Side-chain swaps in a nanobody against a four-helix bundle protein

The starting design is a 124-residue nanobody (VHH) set against a helical face of its target, a four-helix bundle protein from the Patescibacteria group.

Target sequence: MTKDKWHKMSLAQQMGNIGSEVYRLINSKEKGDSKSAQSSFIRALELIDLTIEDKRWKGRLFEILRLREIICNFYLDKNVYNVSVENLNKYFIPFALISNQRILQ

Starting design: QVQLVESGGGLVQAGDSLRLACAASGITFNLYNMGWFRQAPGKEREYIARIRPISGSTYYADSVKGRYTISRDNAKNTAYLQMNSLKPEDTANYYCAAVSLLYLRFRESNVDYWGQGTQVTVSS

Modelled complex:
């Protein structure tokens, strides 16, 4: 994914893609599939770092940086933020709904 | 035990090319951004390049942009630095560095592992 292509996407589209990787990460960890969990974790971080570089979202940067920390701590089995799997998945749902309803191109 | 072993340094003439390699062992290579620093005599260490594990996205310092190319081979746990159009001011000890993906930024204070360094000397 190039930076230019990513930065043409809406926040909902960016977060929808990040959320898909986080969902795969969660499922892979539950199944004990460490290779798939690692791949999804790396992809999620690379995408969210591109979103952090998108200057359109500077007003939400603390939210996005906190999300990054939550994903890292989940992958490492650390419970720093006391965020459940359910709550992590719930964070992405509104973005996925907006993306799916608006992407009729 | 974690090791980063640089190779490929040496003495060359201005205008020549060199390729440095950094072989990593004892780490999960794909969890690390790999990069290169250099330190010329009497100067502070300079961050010059970094490459991400899967996307392959790169960064270059302005001093080397257009002349140096960083790459990695994840199957061989090895990072590379291709150095073209070398100048006497590129003379330095070159260090391979690994920074965990957990850090947002690739910077010296976040380096988890260093190589021992390989000397590059460019004569006029």
């Amino acid at each position: 994914m190039t930076k230019d292509k990513w930065h043409k996407m809406s926040l909902a589209q960016q977060m929808g893609n990040i959320g898909s990787e986080v969902y795969r990460l969660i499922n892979s960890k539950e199944k004990g599939d460490s290779k798939s969990a690692q791949s999804s974790f790396i992809r999620a971080l690379e995408l969210i770092d591109l979103t952090i570089e998108d200057k359109r979202w500077k007003g939400r940067l603390f939210e996005i940086l906190r999300l990054r920390e939550i994903i890292c701590n989940f992958y490492l089995d650390k419970n720093v933020y006391n965020v459940s799997v359910e709550n992590l998945n719930k964070y992405f749902i509104p973005f996925a709904l907006i993306s799916n309803q608006r992407i009729l191109q | 035990q974690v090791q980063l072993v640089e190779s490929g340094g040496g003495l060359v003439q201005a205008g020549d090319s060199l390729r440095l390699a950094c072989a990593a062992s004892g780490i999960t290579f794909n969890l690390y951004n790999m990069g290169w620093f250099r330190q010329a005599p009497g100067k502070e260490r300079e961050y010059i390049a970094r490459i991400r594990p899967i996307s392959g996205s790169t960064y270059y310092a302005d001093s080397v942009k257009g002349r140096y190319t960083i790459s990695r081979d994840n199957a061989k746990n090895t990072a590379y630095l291709q150095m073209n159009s070398l100048k006497p001011e590129d003379t330095a000890n070159y260090y391979c560095a690994a920074v965990s993906l957990l850090y947002l930024r690739f910077r010296e204070s976040n380096v988890d592992y260093w190589g021992q360094g390989t000397q590059v000397t460019v004569s006029s």

Every structure and binding outcome here is a computed prediction, with no measurement behind it. Numbering runs sequentially along each chain, not by an antibody scheme.

In the binder's CDR1, Leu31 rests against target Gln38, Phe41 and Ile42. In CDR2, Ile54 meets target Ile42, and both Ile54 and Ser55 hydrogen-bond to target Glu46. In CDR3, Leu101 touches target Ile42, Leu102 covers target Cys72 and Leu76, and both make backbone hydrogen bonds to target Arg68, which Leu104 leans on. Swaps are always in the binder, and each design is compared with the incumbent, the best so far.

1. Leu31Val. Predicted verdict: an impaired binder. Leu31 lies against target Gln38, Phe41 and Ile42, whereas the valine design has no reliable placement. A shorter side chain branched near the backbone may fit this largely nonpolar patch poorly.

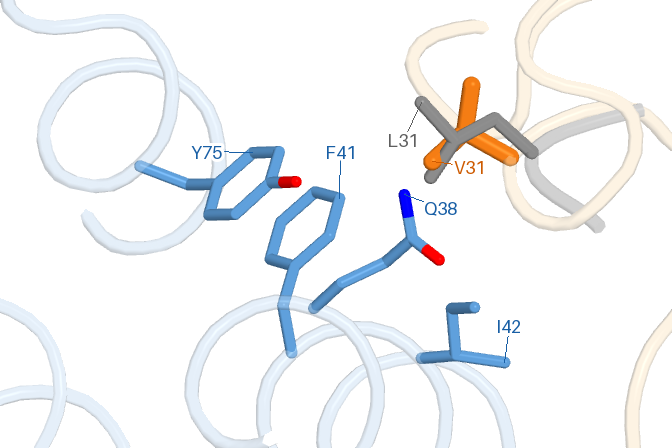
Leu31Val beside target Gln38, Phe41, Ile42 and Tyr75, with the old side chain gray, the new one orange and target residues blue. Dashes in these pictures mark polar contacts in a single prediction; the text counts only contacts that most of the models share.

2. Once Leu104Met is made, the predicted interaction is undermined. Leu104 leans on target Arg68, but with methionine the binding geometry is uncertain. Both residues are hydrophobic, so leucine's compact, branched shape may matter.

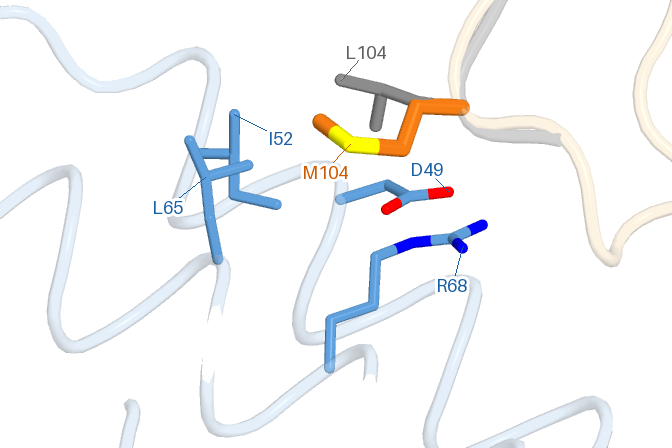
Leu104Met with target Asp49, Ile52, Leu65 and Arg68.

3. The Thr28Arg + Leu104Lys design is predicted to bind more weakly than the incumbent. Thr28 only grazes target Gln38, while Leu104 contacts target Arg68. No dependable pose emerges. Lysine could be repelled by that arginine, though the two swaps cannot be separated.

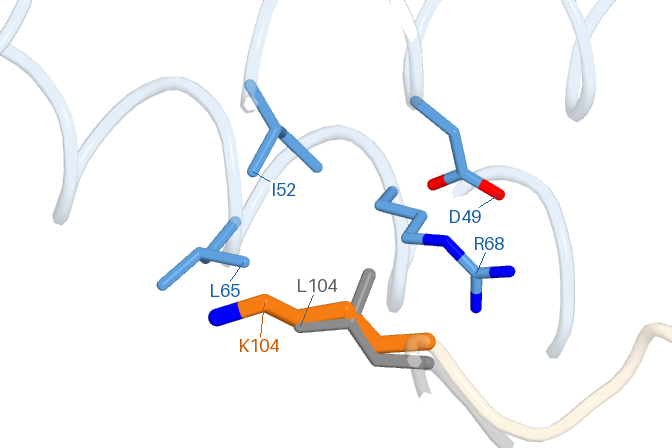
Leu104Lys with target Asp49, Ile52, Leu65 and Arg68.

4. Ile54Lys + Leu101Asp decreases the computed affinity. Both original side chains sit against target Ile42, and the new design cannot be placed with confidence. Burying a charge against isoleucine means shedding water without gaining a partner, a plausible cost for either swap.

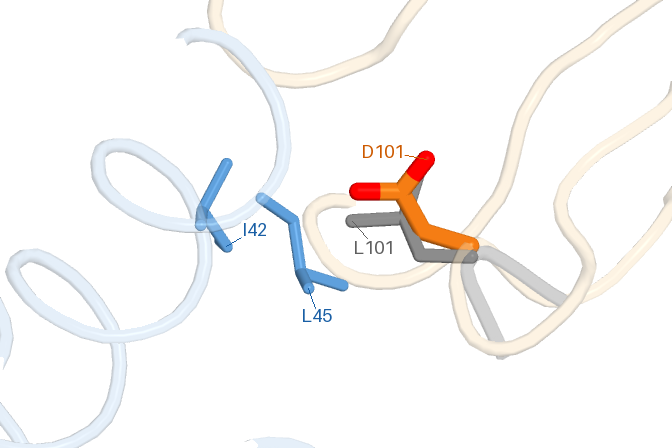
Leu101Asp, overlaid on the earlier design's pose, with target Ile42 and Leu45.

5. The Leu31Ile + Ser55Thr design looks worse than the incumbent in prediction. Leu31's contacts around target Phe41 and Ser55's hydrogen bonds to target Glu46 give way to an unsettled pose. Both swaps add branching next to the backbone, which either site might accommodate badly.

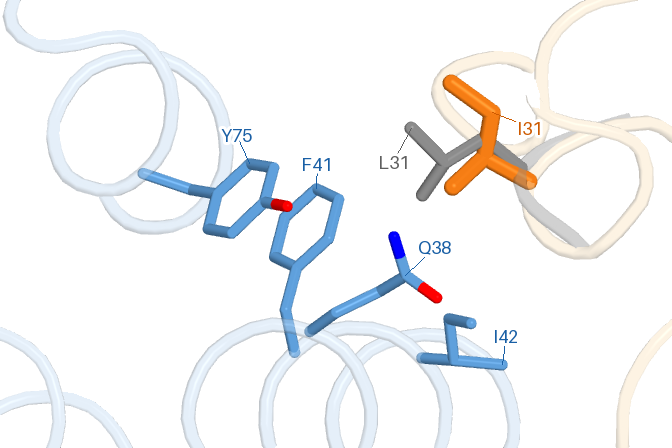
Leu31Ile, overlaid on the earlier design's pose, with target Gln38, Phe41, Ile42 and Tyr75.

6. Pro53Leu + Ile54Met. The computed verdict is an impaired binder. Pro53 skims target Ile42 and Glu46, which Ile54 engages directly. The new design finds no convincing position. Losing proline's rigidity could loosen CDR2, but the methionine may also contribute.

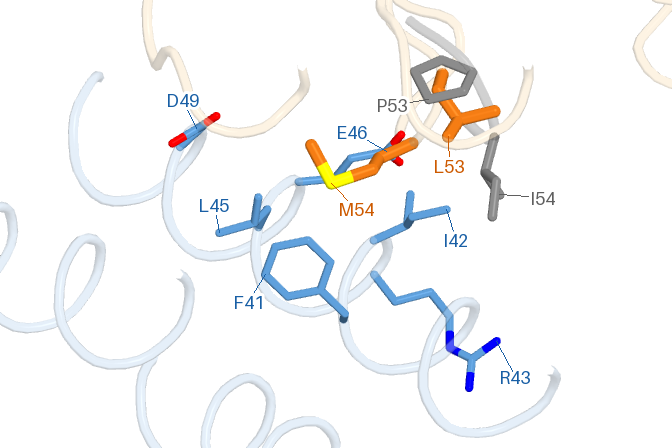
Pro53Leu + Ile54Met, overlaid on the earlier design's pose, with target Phe41, Ile42, Arg43, Leu45, Glu46 and Asp49.

7. With Arg52Phe, the modelled interaction is undermined. Binder Arg52 makes only light contact with target Glu46, Asp49 and Glu53, yet phenylalanine leaves the pose in doubt. A positive charge probably suits this acidic stretch even without close contact. The starting design remains the incumbent.

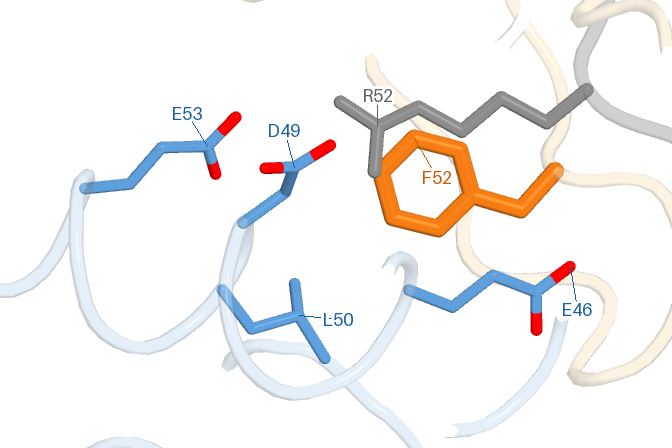
Arg52Phe with target Glu46, Asp49, Leu50 and Glu53.

8. The Ser57Asn design is predicted to bind more strongly than the incumbent. Ser57 has no consistent target contact, while the longer asparagine just brushes target Met1 and Leu50. Binder Ile54 also gains contact with target Arg43. These modest changes hint that CDR2 settles differently, without fully explaining the result. Asn57 is carried forward.

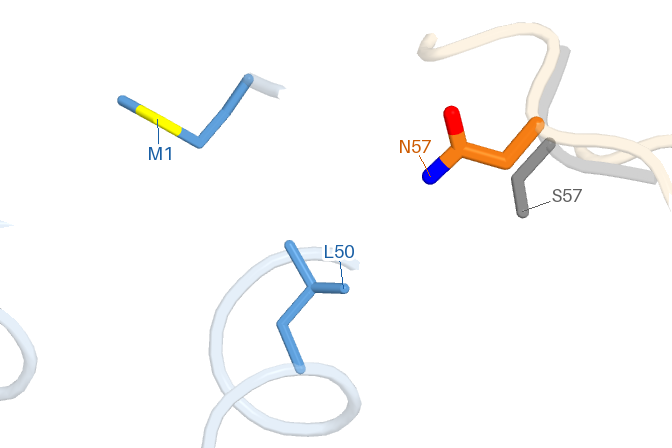
Ser57Asn with target Met1 and Leu50.

9. Ile54Gly increases the predicted affinity. Ile54 lies against target Ile42 and Arg43, with a backbone hydrogen bond to Glu46, whereas glycine scarcely reaches Ile42. Binder Ser55 loses its backbone bond to target Glu46 too, but binder Asn57 now hydrogen-bonds to that glutamate. Glycine's small size and flexibility may let the loop reposition, outweighing the lost packing. Gly54 joins the incumbent.

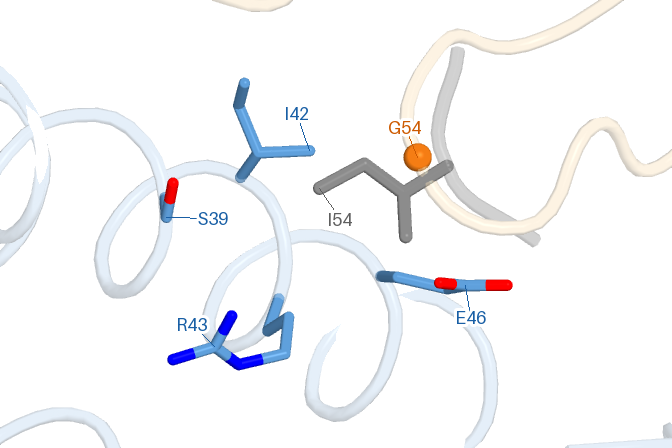
Ile54Gly with target Ser39, Ile42, Arg43 and Glu46.

10. As modelled, Leu101Val + Leu104Tyr looks like a worse binder than the incumbent. Val101 keeps the backbone bond to target Arg68 but trades Ile42 for Phe41 and Leu45. Tyr104 adds target Leu65 to leucine's contacts with Asp49, Ile52 and Arg68. Elsewhere, binder Arg52 leaves target Glu46 and approaches the like-charged Arg68, Ser55 loses its hydrogen bond to target Glu46, and Leu31 loses target Gln38. The extra packing apparently fails to offset these disturbances.

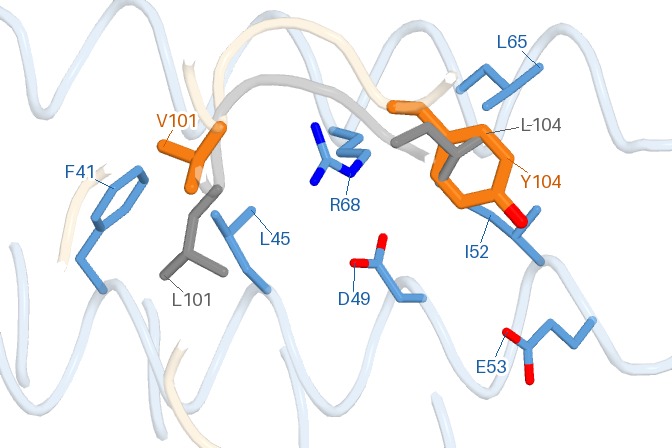
Leu101Val + Leu104Tyr with target Phe41, Leu45, Asp49, Ile52, Glu53, Leu65 and Arg68.

11. Arg52Lys + Leu104Tyr. Predicted verdict: an impaired binder. Binder Arg52 hydrogen-bonds to the backbone of target Ile42 and touches Glu46, while lysine instead forms a salt bridge with Asp49. Tyr104 again reaches target Leu65. At target Glu46, Ser55 regains its backbone bond and Asn57 loses its hydrogen bond, and Leu101 shifts from target Ile42 to Leu45. The bulky tyrosine, shared with design 10, is a suspect but is never tested alone.

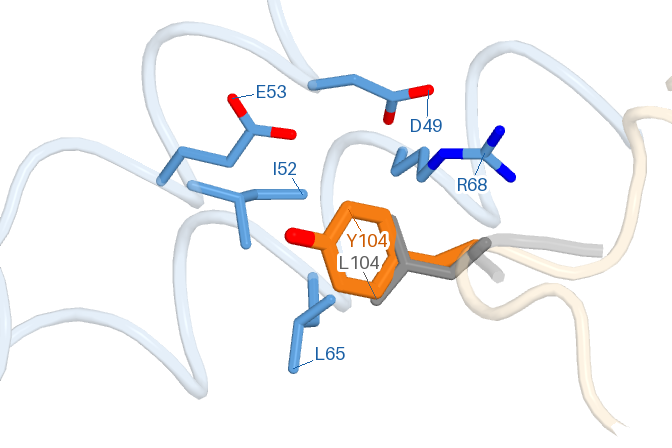
Leu104Tyr with target Asp49, Ile52, Glu53, Leu65 and Arg68.

12. Once Arg52Lys + Leu102Lys is made, the predicted interaction is strengthened. Lys52 gives up arginine's contacts with target Ile42 and Glu46 and only grazes Asp49. Lys102 keeps the backbone bond to target Arg68 and the contact with Cys72, presumably through its hydrocarbon stem, but loses Leu76. Binder Ser55, Asn57 and Leu101 rearrange as in design 11. The contacts do not explain the gain, and neither lysine can be credited alone. Both are carried forward.

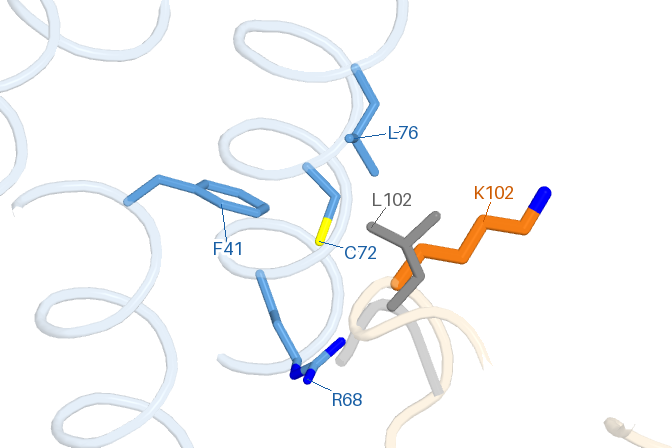
Leu102Lys with target Phe41, Arg68, Cys72 and Leu76.

13. The Lys102Arg design is expected to bind on par with the incumbent. Arginine retains the backbone bond to target Arg68 and the Cys72 contact, then adds contact with Leu76 and a hydrogen bond to Asn73. These bring no clear benefit, suggesting that either long, basic side chain serves. Lys102 stays.

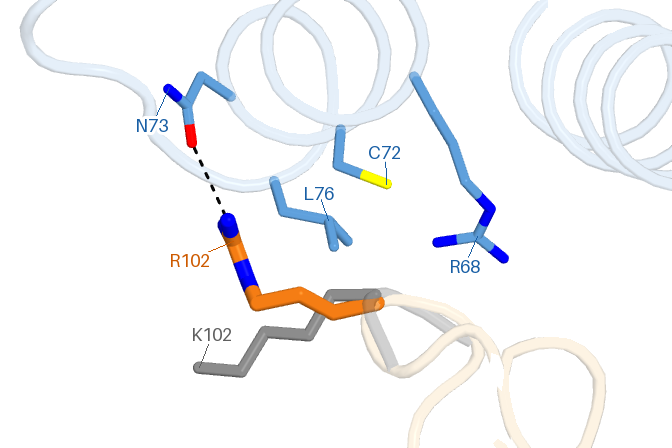
Lys102Arg with target Arg68, Cys72, Asn73 and Leu76.

14. Leu31Phe + Ser55Thr sharply decreases the computed affinity. Phe31 keeps leucine's contacts with target Phe41 and Tyr75 but loses Gln38, and binder Asn30 also loses its hydrogen bond to that glutamine. Thr55 adds packing and a hydrogen bond at target Glu46. In CDR3, Leu101 slides from target Leu45 back to Ile42, and Lys102 leaves target Cys72. The larger ring may displace the binder, although threonine's share is unknown.

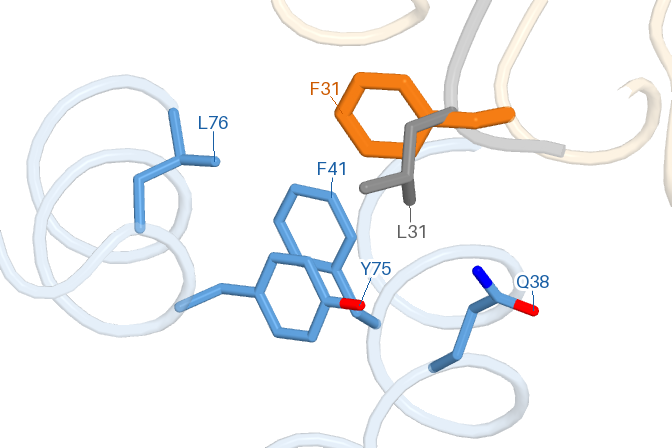
Leu31Phe with target Gln38, Phe41, Tyr75 and Leu76.

15. The Leu101Gln design is predicted to be a worse binder than the incumbent. Glutamine keeps both the contact with target Leu45 and the backbone bond to Arg68, while binder Leu31 loses target Gln38. A polar amide is probably a poorer partner than leucine for this hydrophobic surface.

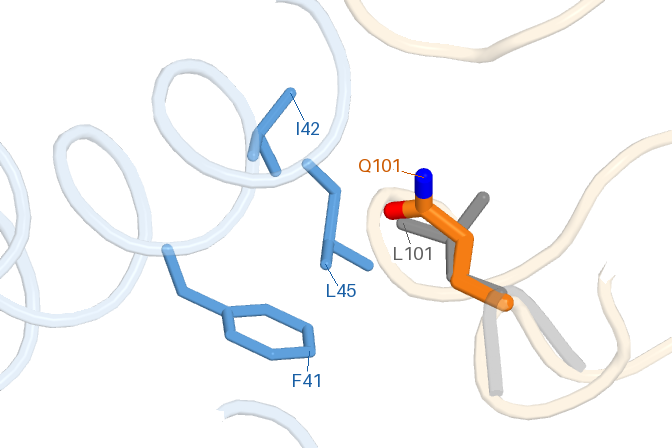
Leu101Gln with target Phe41, Ile42 and Leu45.

16. Ser55Asn + Tyr103Leu. The modelled verdict is an impaired binder. Asn55 keeps the backbone bond to target Glu46 and adds packing there. Leu103, like the tyrosine, hardly touches target Arg68, and binder Lys102 gains target Leu76. The contacts leave the decline unexplained, and either swap could be responsible.

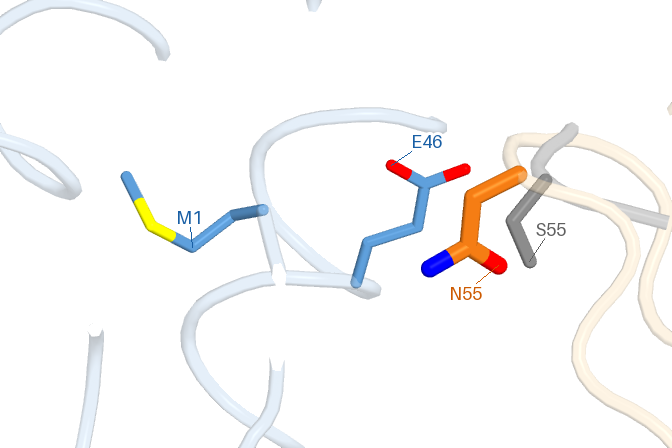
Ser55Asn with target Met1 and Glu46.

17. With Asn30Met, the predicted interaction is preserved at about the incumbent's level. Asparagine's hydrogen bond to target Gln38 gives way to methionine lying against Gln38 and Ile42, while binder Leu31 loses its Gln38 contact. The exchange seems roughly even, and Asn30 stays.

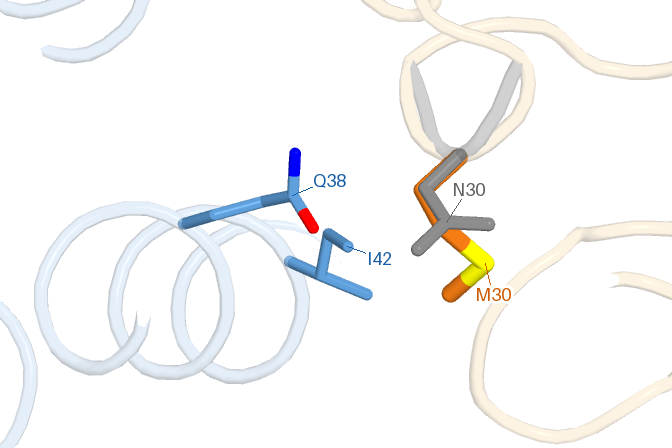
Asn30Met with target Gln38 and Ile42.

The best overall is design 12, carrying Arg52Lys + Ile54Gly + Ser57Asn + Leu102Lys. It is predicted to bind far better than the starting design, and its interface is modelled with confidence.

Final design: QVQLVESGGGLVQAGDSLRLACAASGITFNLYNMGWFRQAPGKEREYIARIKPGSGNTYYADSVKGRYTISRDNAKNTAYLQMNSLKPEDTANYYCAAVSLKYLRFRESNVDYWGQGTQVTVSS

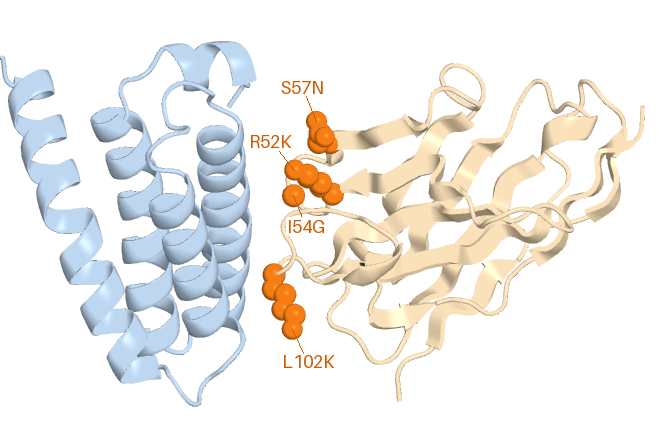
The final complex, with the target pale blue, the binder pale orange and side chains that differ from the start as orange spheres.

Against this target, the predictions favor leucine at three binder positions: Leu31 against target Gln38, Phe41 and Tyr75, Leu101 against target Leu45, and Leu104 against target Ile52 and Arg68. Every design replacing one of them fares worse, whether the substitute is smaller, aromatic, polar or similarly hydrophobic, though many of those swaps come paired with another.

Hydrogen bonds complete the modelled interface, from the backbones of binder Leu101 and Lys102 to target Arg68, from the backbone of Ser55 to target Glu46, and from Asn30 to target Gln38. Position 30 also accepts methionine, and position 102 takes lysine or arginine over target Cys72. In CDR2, facing the target's acidic stretch, the predictions favor a positive residue at 52, glycine at 54, serine at 55 and asparagine at 57. They argue against phenylalanine at 52, polar or charged groups on the hydrophobic patch, and bulk added merely for more contact, since several designs gain contacts without any gain in predicted binding.